# Fitting a helical minibinder to a HIT family protein

A tryptophan sat at the heart of this site, on a helix of the target beside a pair of strand histidines. The target was a HIT family protein, and the starting binder had 67 residues, forming two helices joined by a long loop.

Target sequence: MAASQFFIAETEKWLVNHRANSALPGYLIIASKTSANDLFDLPDDTLREIGPLLALSQAVLKQELGAPRVYIGRYGHVSGLAFHFHVIPIYDWVETLFWQDVRYRALGQFAEGEGETETDGAELTLFVWREFCERLQPPPIEGPTVPEAIELLRQTMHLSLQAI

Starting binder: MTKRERKKKAKREALEEFIDFLENDPINQPKGDDDEEPTGNGAADVRERKALVQFIIDRTKRKIAAL

The predicted pose of the binder on its target:
């Protein structure tokens, strides 16, 4: 009956939650309501919903939470879990922490004209996972807290999904 | 060695250090991997992290080879 504390929005075929173990505000998991594991196995009506939903999710993160970049990723999976996307707001303050981290400094150390700064975001995604999803004491957050971000996103996405 | 060669050597060494970090940092190992077979969301998290780490290692090795 009661929605999860992480619930943000849903469509007929998809569920949008804040990632439960993320201290990074606005980190979303968008999961199919079907049991299928692979994208090509999703029903056509499920597939038709995901493009607009991903676009809306990106827009809301950029507009309401000030994320200048949003990473959308599908990674390895475990049989038995619903197909899902990670939708990760990449705030400027997060990227600042990344480039200042001595463990990642090699990625930017020789960046001038070499393509070292043209990562596809895999390393920054790993940084987010390690620092905000897996550590017991994550870095301090700038801006809204996780609960504040959830409430803002609930309100914004509800209105946008009703207008469809 | 030339200036260019010294720069390439320094870059290679820094990227090798990054690979060493990825391969050996304990946080890149599943926490409580003695906690039996991962299931549910925890299993997905472990597998996703391992896949991403390996992708990054492989790509970094290709960058080194292209120097």
């Amino acid at each position: 009956m009661a929605a999860s504390q992480f619930f943000i929005a849903e469509t007929e075929k998809w569920l949008v939650n804040h990632r439960a173990n993320s201290a990074l505000p606005g980190y979303l998991i968008i999961a199919s309501k079907t049991s299928a594991n692979d994208l090509f196995d999703l029903p056509d009506d499920t597939l038709r919903e995901i493009g607009p939903l991903l676009a809306l999710s990106q827009a809301v993160l950029k507009q309401e939470l000030g994320a200048p970049r949003v990473y959308i990723g599908r990674y390895g999976h475990v049989s038995g879990l619903a197909f899902h996307f990670h939708v990760i707001p990449i705030y400027d303050w997060v990227e600042t922490l990344f480039w200042q981290d001595v463990r990642y400094r090699a990625l930017g150390q020789f960046a001038e004209g070499e393509g070292e700064t043209e990562t596809d975001g895999a390393e920054l995604t790993l940084f987010v996972w390690r620092e905000f999803c897996e550590r017991l004491q994550p870095p301090p957050i700038e801006g809204p807290t996780v609960p504040e971000a959830i409430e803002l996103l609930r309100q914004t996405m509800h209105l946008s999904l009703q207008a469809i | 060695m030339t200036k260019r060669e010294r720069k390439k050597k320094a870059k290679r060494e820094a990227l090798e250090e990054f690979i060493d970090f990825l391969e050996n940092d304990p946080i890149n190992q599943p926490k409580g991997d003695d906690d039996e077979e991962p299931t549910g969301n925890g299993a997905a998290d472990v597998r996703e992290r391992k896949a991403l780490v390996q992708f990054i290692i492989d790509r970094t090795k290709r960058k080194i080879a292209a120097l």

All structures and outcomes here were computed from models of the interface, and none was measured.

That tryptophan, Trp129, touched Glu48, Arg49 and Leu52 of the binder's second helix. The first helix lay along the target's Tyr104, Leu107 and Phe110, while the loop met its Arg130. Each variant was built on the best design so far, the incumbent, and compared with it.

## 1. R49K

The binder's Arg49, in the second helix, lay against the target's Trp129 and formed a salt bridge with Glu134. R49K was predicted to make the binder stickier toward the target, and the variant became the incumbent.

Lys49 kept both interactions and also reached the target's Leu126. A slimmer, flexible side chain may have fitted this surface more easily while supplying the same charge, although the binder's Ala44 and Asp45 gave up contacts nearby.

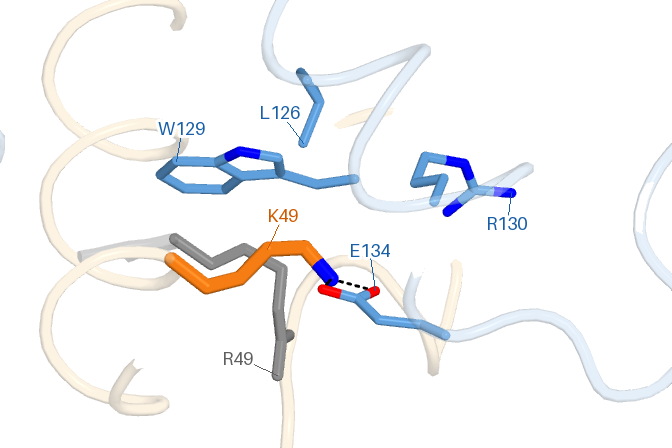
R49K beside the target's Leu126, Trp129, Arg130 and Glu134, with the old side chain gray, the new one orange and target residues blue. The close-ups each come from a single predicted structure, whose polar contacts are dashed; some don't hold up in repeat predictions, and the text doesn't count them.

## 2. F18Y

Phe18, in the binder's first helix, nestled among the target's Tyr104, Leu107 and Glu123. In the prediction, F18Y underperformed the incumbent.

Tyr18 kept those neighbors and added a hydrogen bond to Glu123. A polar group must shed water to enter an interface, and the new bond may not have repaid that cost.

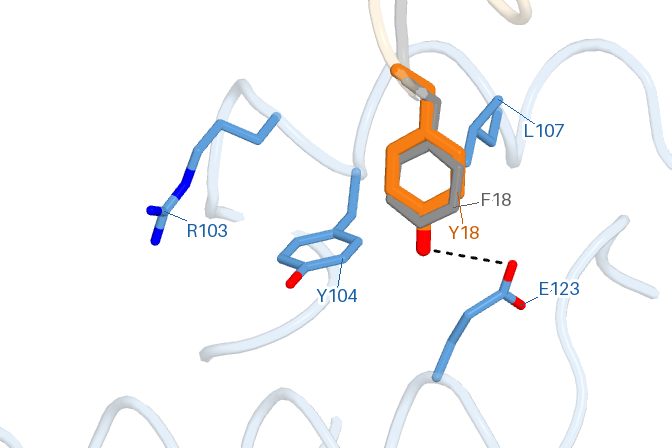
F18Y with the target's Arg103, Tyr104, Leu107 and Glu123.

## 3. N28W

The binder's loop residue Asn28 touched the target's Arg130 and hydrogen-bonded to it. Predicted binding after N28W was on par with that of the incumbent, which stayed.

Trp28 traded the hydrogen bond for packing against Leu126 as well as Arg130. The binder's Ile27 gained contacts while Lys49 and Phe55 lost some, so gains and losses plausibly cancelled.

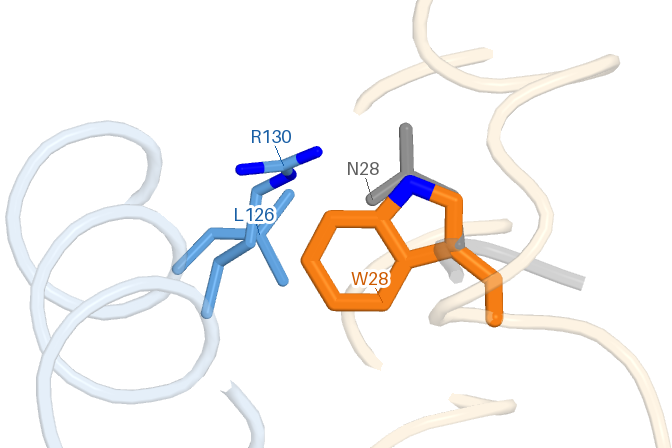
N28W with the target's Leu126 and Arg130.

## 4. I56H

Ile56, in the binder's second helix, rested on the target's Ala122, Glu123 and Leu126. The I56H complex was predicted to bind far less tightly than the incumbent.

His56 touched the same residues and hydrogen-bonded to the backbone of Ala122, but the binder's Lys49 and Val53 came off Leu126, and Phe18 off Glu123. A flat, polar ring was probably a poor substitute for a branched hydrocarbon, disturbing the fit around it.

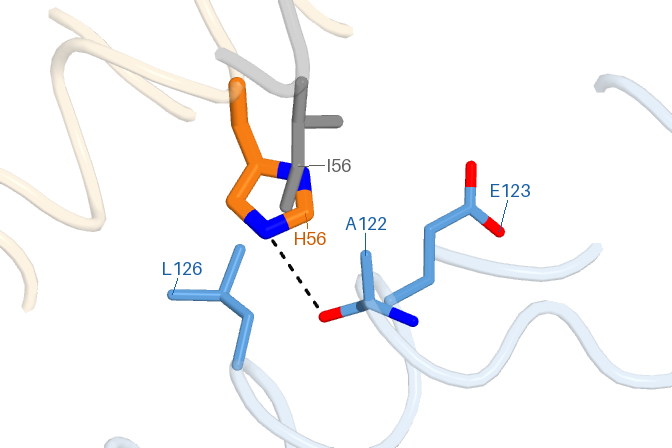
I56H with the target's Ala122, Glu123 and Leu126.

## 5. F18Q

F18Q replaced the binder's aromatic ring among the target's Tyr104, Leu107 and Glu123 with an amide. The modelled complex seemed more loosely bound.

Gln18 hydrogen-bonded to the backbone of Tyr104 and touched Ala106, but abandoned the old packing. Both tyrosine and glutamine had now found a hydrogen bond and still fared worse, suggesting that this spot preferred a nonpolar side chain.

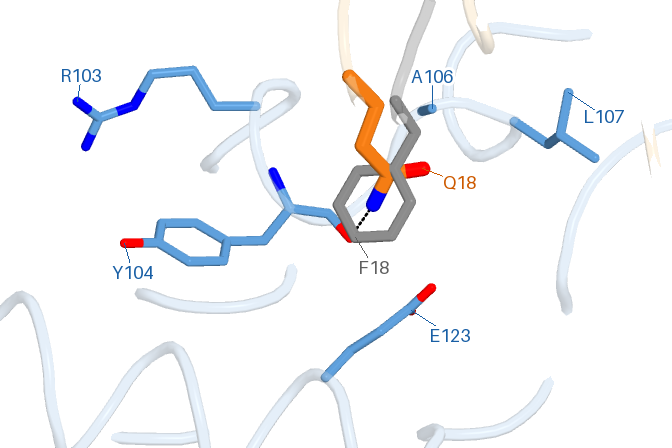
F18Q with the target's Arg103, Tyr104, Ala106, Leu107 and Glu123.

## 6. K11N+A14K+L22I+F55M

In the binder's first helix, Lys11 lay on the target's Phe110 and paired with Glu118, Ala14 touched Ala106 and Phe110, and Leu22 grazed Leu126. Phe55, in the second helix, leaned on Ala122. Together, the four mutations greatly weakened predicted binding.

Asn11 kept Phe110 but lost the salt bridge, and Lys14 left Phe110 for Gln109. Ile22 remained marginal, and Met55 only brushed Ala122. Loosening around Phe110, which the binder's Ala10 also left, may have contributed, but no single mutation could be blamed.

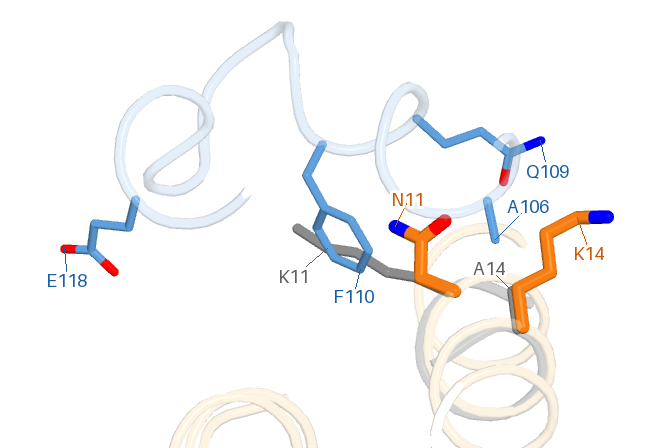
K11N and A14K with the target's Ala106, Gln109, Phe110 and Glu118.

## 7. F18Y+E48P+R59Q+K63E

This variant combined F18Y, beside the target's Tyr104, with three mutations in the second helix. There, Glu48 hydrogen-bonded to the target's His84 and His86, Arg59 paired with Asp120 and Glu123, and Lys63 paired with Glu118. The set was predicted to make the binder far less sticky.

No reliable binding arrangement emerged, so new contacts could not be read. Proline cannot replace the glutamate's hydrogen bonds and tends to break helices, while R59Q and K63E removed positive charges facing an acidic patch. Any of these could have added to the penalty already seen with F18Y.

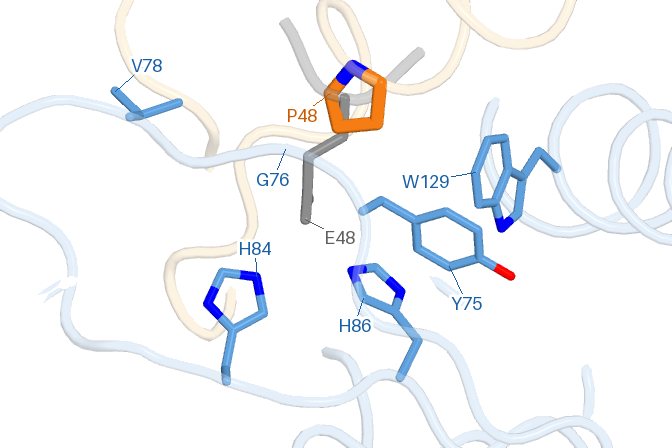
E48P with the target's Tyr75, Gly76, Val78, His84, His86 and Trp129.

## 8. A43S

Ala43, early in the binder's second helix, had no lasting contact with the target. A43S roughly matched the incumbent in the prediction and was not kept.

Ser43 found no partner either, so its hydroxyl presumably had little bearing on the interface.

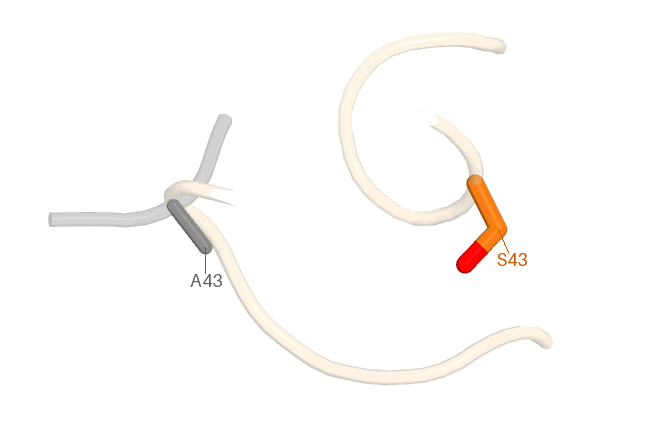
A43S, with the old binder laid onto the new pose and no target residue close enough to draw.

## 9. K7F

Lys7, in the binder's first helix, lay against the target's Phe110 and formed a salt bridge with Glu112. Computed binding after K7F was level with that of the incumbent, which remained.

Phe7 kept the Phe110 contact without the salt bridge. Either aromatic packing compensated, or a charge pair at this edge of the interface was worth little.

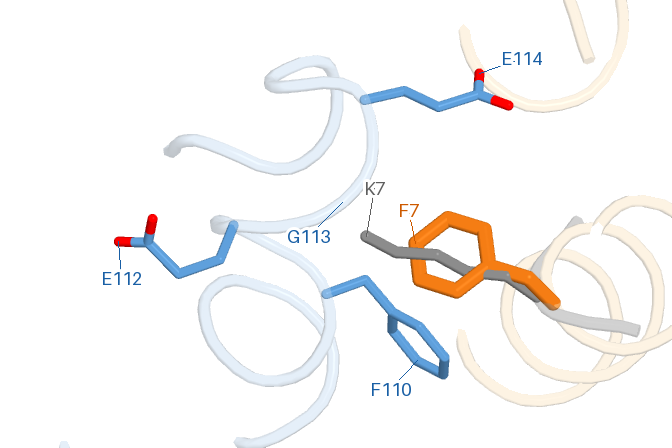
K7F with the target's Phe110, Glu112, Gly113 and Glu114.

## 10. L22Y

Leu22, late in the binder's first helix, only skimmed the target's Leu126. The L22Y complex was expected to bind much less tightly than the incumbent.

Tyr22 settled against Leu126 and hydrogen-bonded to Tyr104, but the binder shifted, and its Asp25 and Asn28 lost their hold on the target's Arg130. The ring was probably too bulky for the space, gaining local contacts at the loop's expense.

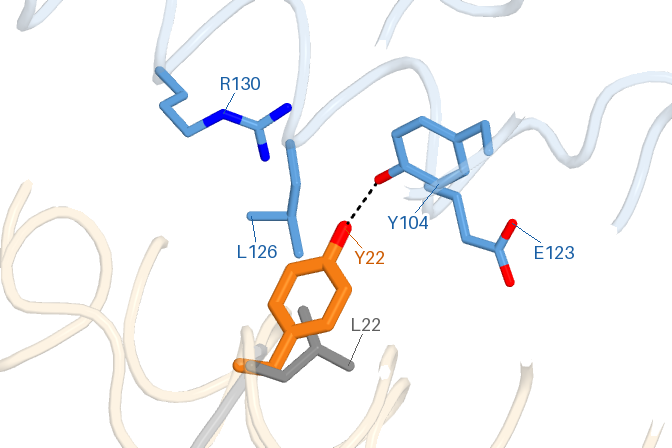
L22Y with the target's Tyr104, Glu123, Leu126 and Arg130.

## 11. I56P

I56P put proline at the binder position that rested on the target's Ala122, Glu123 and Leu126. This complex seemed more loosely bound in the model.

Pro56 retained Ala122 and Glu123 but no longer reached Leu126, and may have strained the helix. As with histidine, the binder's Lys49 and Val53 also lost Leu126, suggesting that isoleucine helped seat this whole stretch.

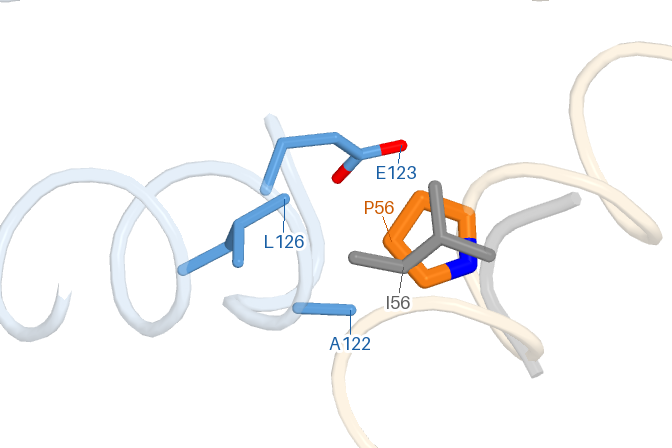
I56P with the target's Ala122, Glu123 and Leu126.

## 12. V53E

Val53, in the binder's second helix, touched the target's Leu126. V53E strengthened predicted binding and joined R49K in the new incumbent.

Glu53 preserved the Leu126 contact and added a salt bridge to the target's Arg130. Glutamate likely suited this spot because its methylenes could cover the leucine while its carboxylate reached the arginine. Contacts along the first helix also rearranged, so the bridge may not have been the whole explanation.

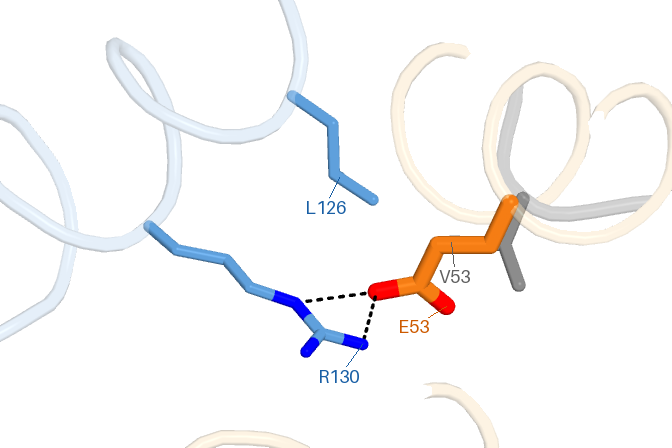
V53E with the target's Leu126 and Arg130.

## 13. A44Q

Ala44, in the binder's second helix, was just within reach of the target's Arg19, Ile29, Leu81 and His86. A44Q left the binder about as sticky as before in the prediction, and it was not carried forward.

Gln44 packed against Val78, Leu81 and His84, hydrogen-bonding to the last, while the binder's Lys11 lost its packing on Glu114. The contacts did not explain why the added reach brought no gain.

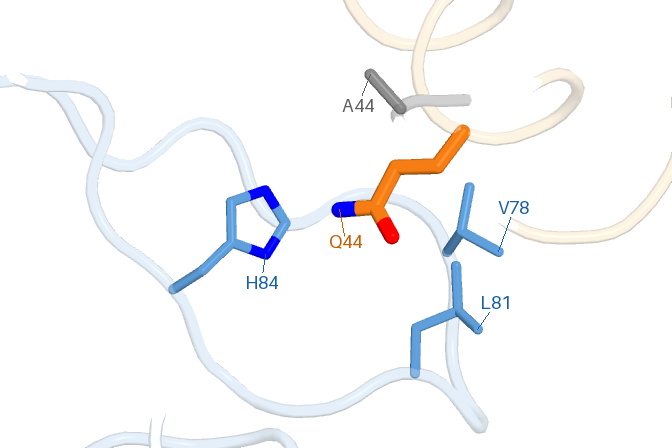
A44Q with the target's Val78, Leu81 and His84, the old binder laid onto the new pose.

## 14. P30Y+N41F+D45F+K49R

The binder's loop residue Pro30 had no consistent partner. In the second helix, Asn41 brushed the target's Leu15, Asn17 and Ile29, and Asp45 skirted Val78 and Leu81. Lys49 lay on Leu126, Trp129 and Glu134, pairing with that glutamate but sitting near the like charge of Arg130. The set was predicted to outperform the incumbent and replaced it.

Tyr30 hydrogen-bonded to the target's Asn21 and leaned on Glu134. Phe41 covered Leu81, Ala82 and His84, and Phe45 lay against Arg19, Ile29 and His86. The restored Arg49 kept the lysine's interactions and also packed against Arg130, still with like charges close together. The aromatic rings plausibly filled underused surface, but none was tested alone, and the result did not show that arginine was better than lysine.

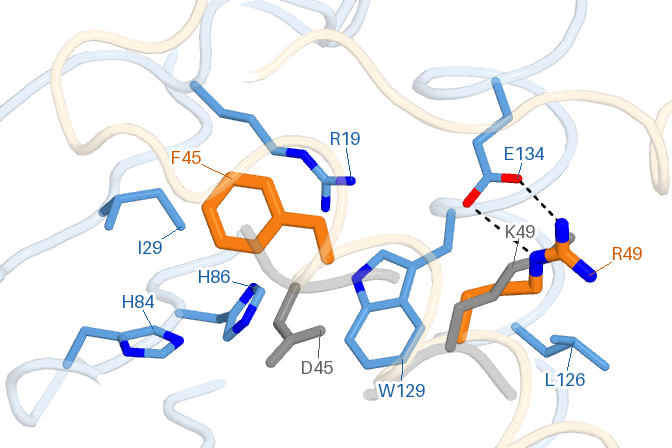
K49R and D45F with the target's Arg19, Ile29, His84, His86, Leu126, Trp129 and Glu134.

## 15. E37L

Glu37, in the binder's loop, touched the target's Ala20 and hydrogen-bonded to the backbone of Ala20 and Asn21. Predicted binding after E37L was worse than that of the incumbent.

Leu37 made no stable contact, and the binder's Asp25 lost a salt bridge to the target's Arg135. Leucine's side chain cannot hydrogen-bond, so the mutation probably released a tether for the loop.

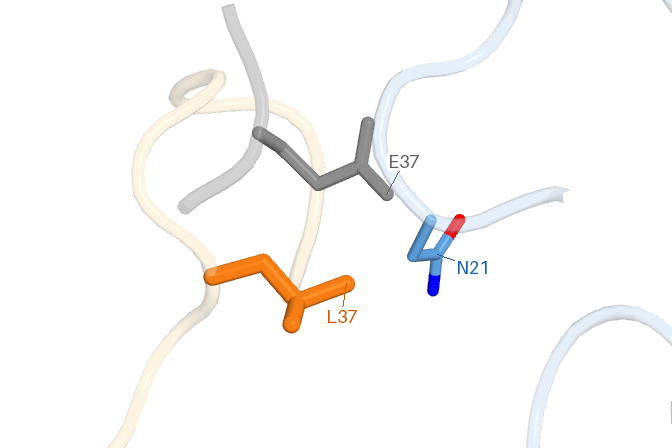
E37L near the target's Asn21, the old binder laid onto the new pose.

## 16. L15R

Leu15, in the binder's first helix, rested against the target's Leu107. The L15R complex was computed to bind about as tightly as the incumbent, which stood.

Arg15 had no regular partner, and the binder's Lys11 left Phe110, but Ala14 picked up Leu107. That exchange may have cushioned the loss.

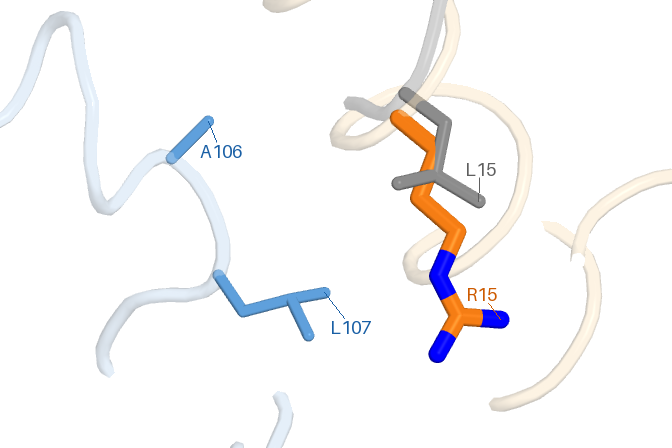
L15R with the target's Ala106 and Leu107.

## What the predictions favored

The best design was variant 14, which differed from the start by P30Y+N41F+D45F+V53E, position 49 having returned to arginine. It was predicted to bind far better than the start, with a confidently modelled interface.

Final binder: MTKRERKKKAKREALEEFIDFLENDPINQYKGDDDEEPTGFGAAFVRERKALEQFIIDRTKRKIAAL

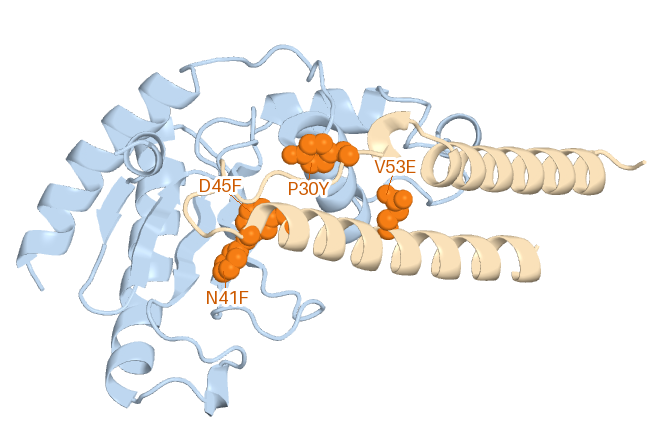
The final complex, with the target pale blue, the binder pale orange and side chains that differ from the start as orange spheres.

The predictions favored a nonpolar core, with the binder's Phe18 against the target's Tyr104 and its Ile56 against Ala122 and Leu126. Leu52 covered Leu126 and Trp129 but was never varied. As a group, aromatics at binder positions 30, 41 and 45 were favored, the latter two lying by the target's histidines.

Around that core, the models favored complementary polar groups: the binder's Glu53 facing Arg130, Glu37 on the backbone of Ala20 and Asn21, and lysine or arginine at 49 facing Glu134. Glu48 at the histidines and Arg59 at Asp120 and Glu123 looked worth preserving, though neither was mutated alone. Binder positions 7, 15, 28, 43 and 44 tolerated the substitutions tried.

The predictions argued against polar replacements at binder positions 18 and 56, proline in the second helix, a bulky ring at 22 and a hydrophobic side chain at 37. A new hydrogen bond was no guarantee of better predicted binding, especially where it cost the surrounding fit.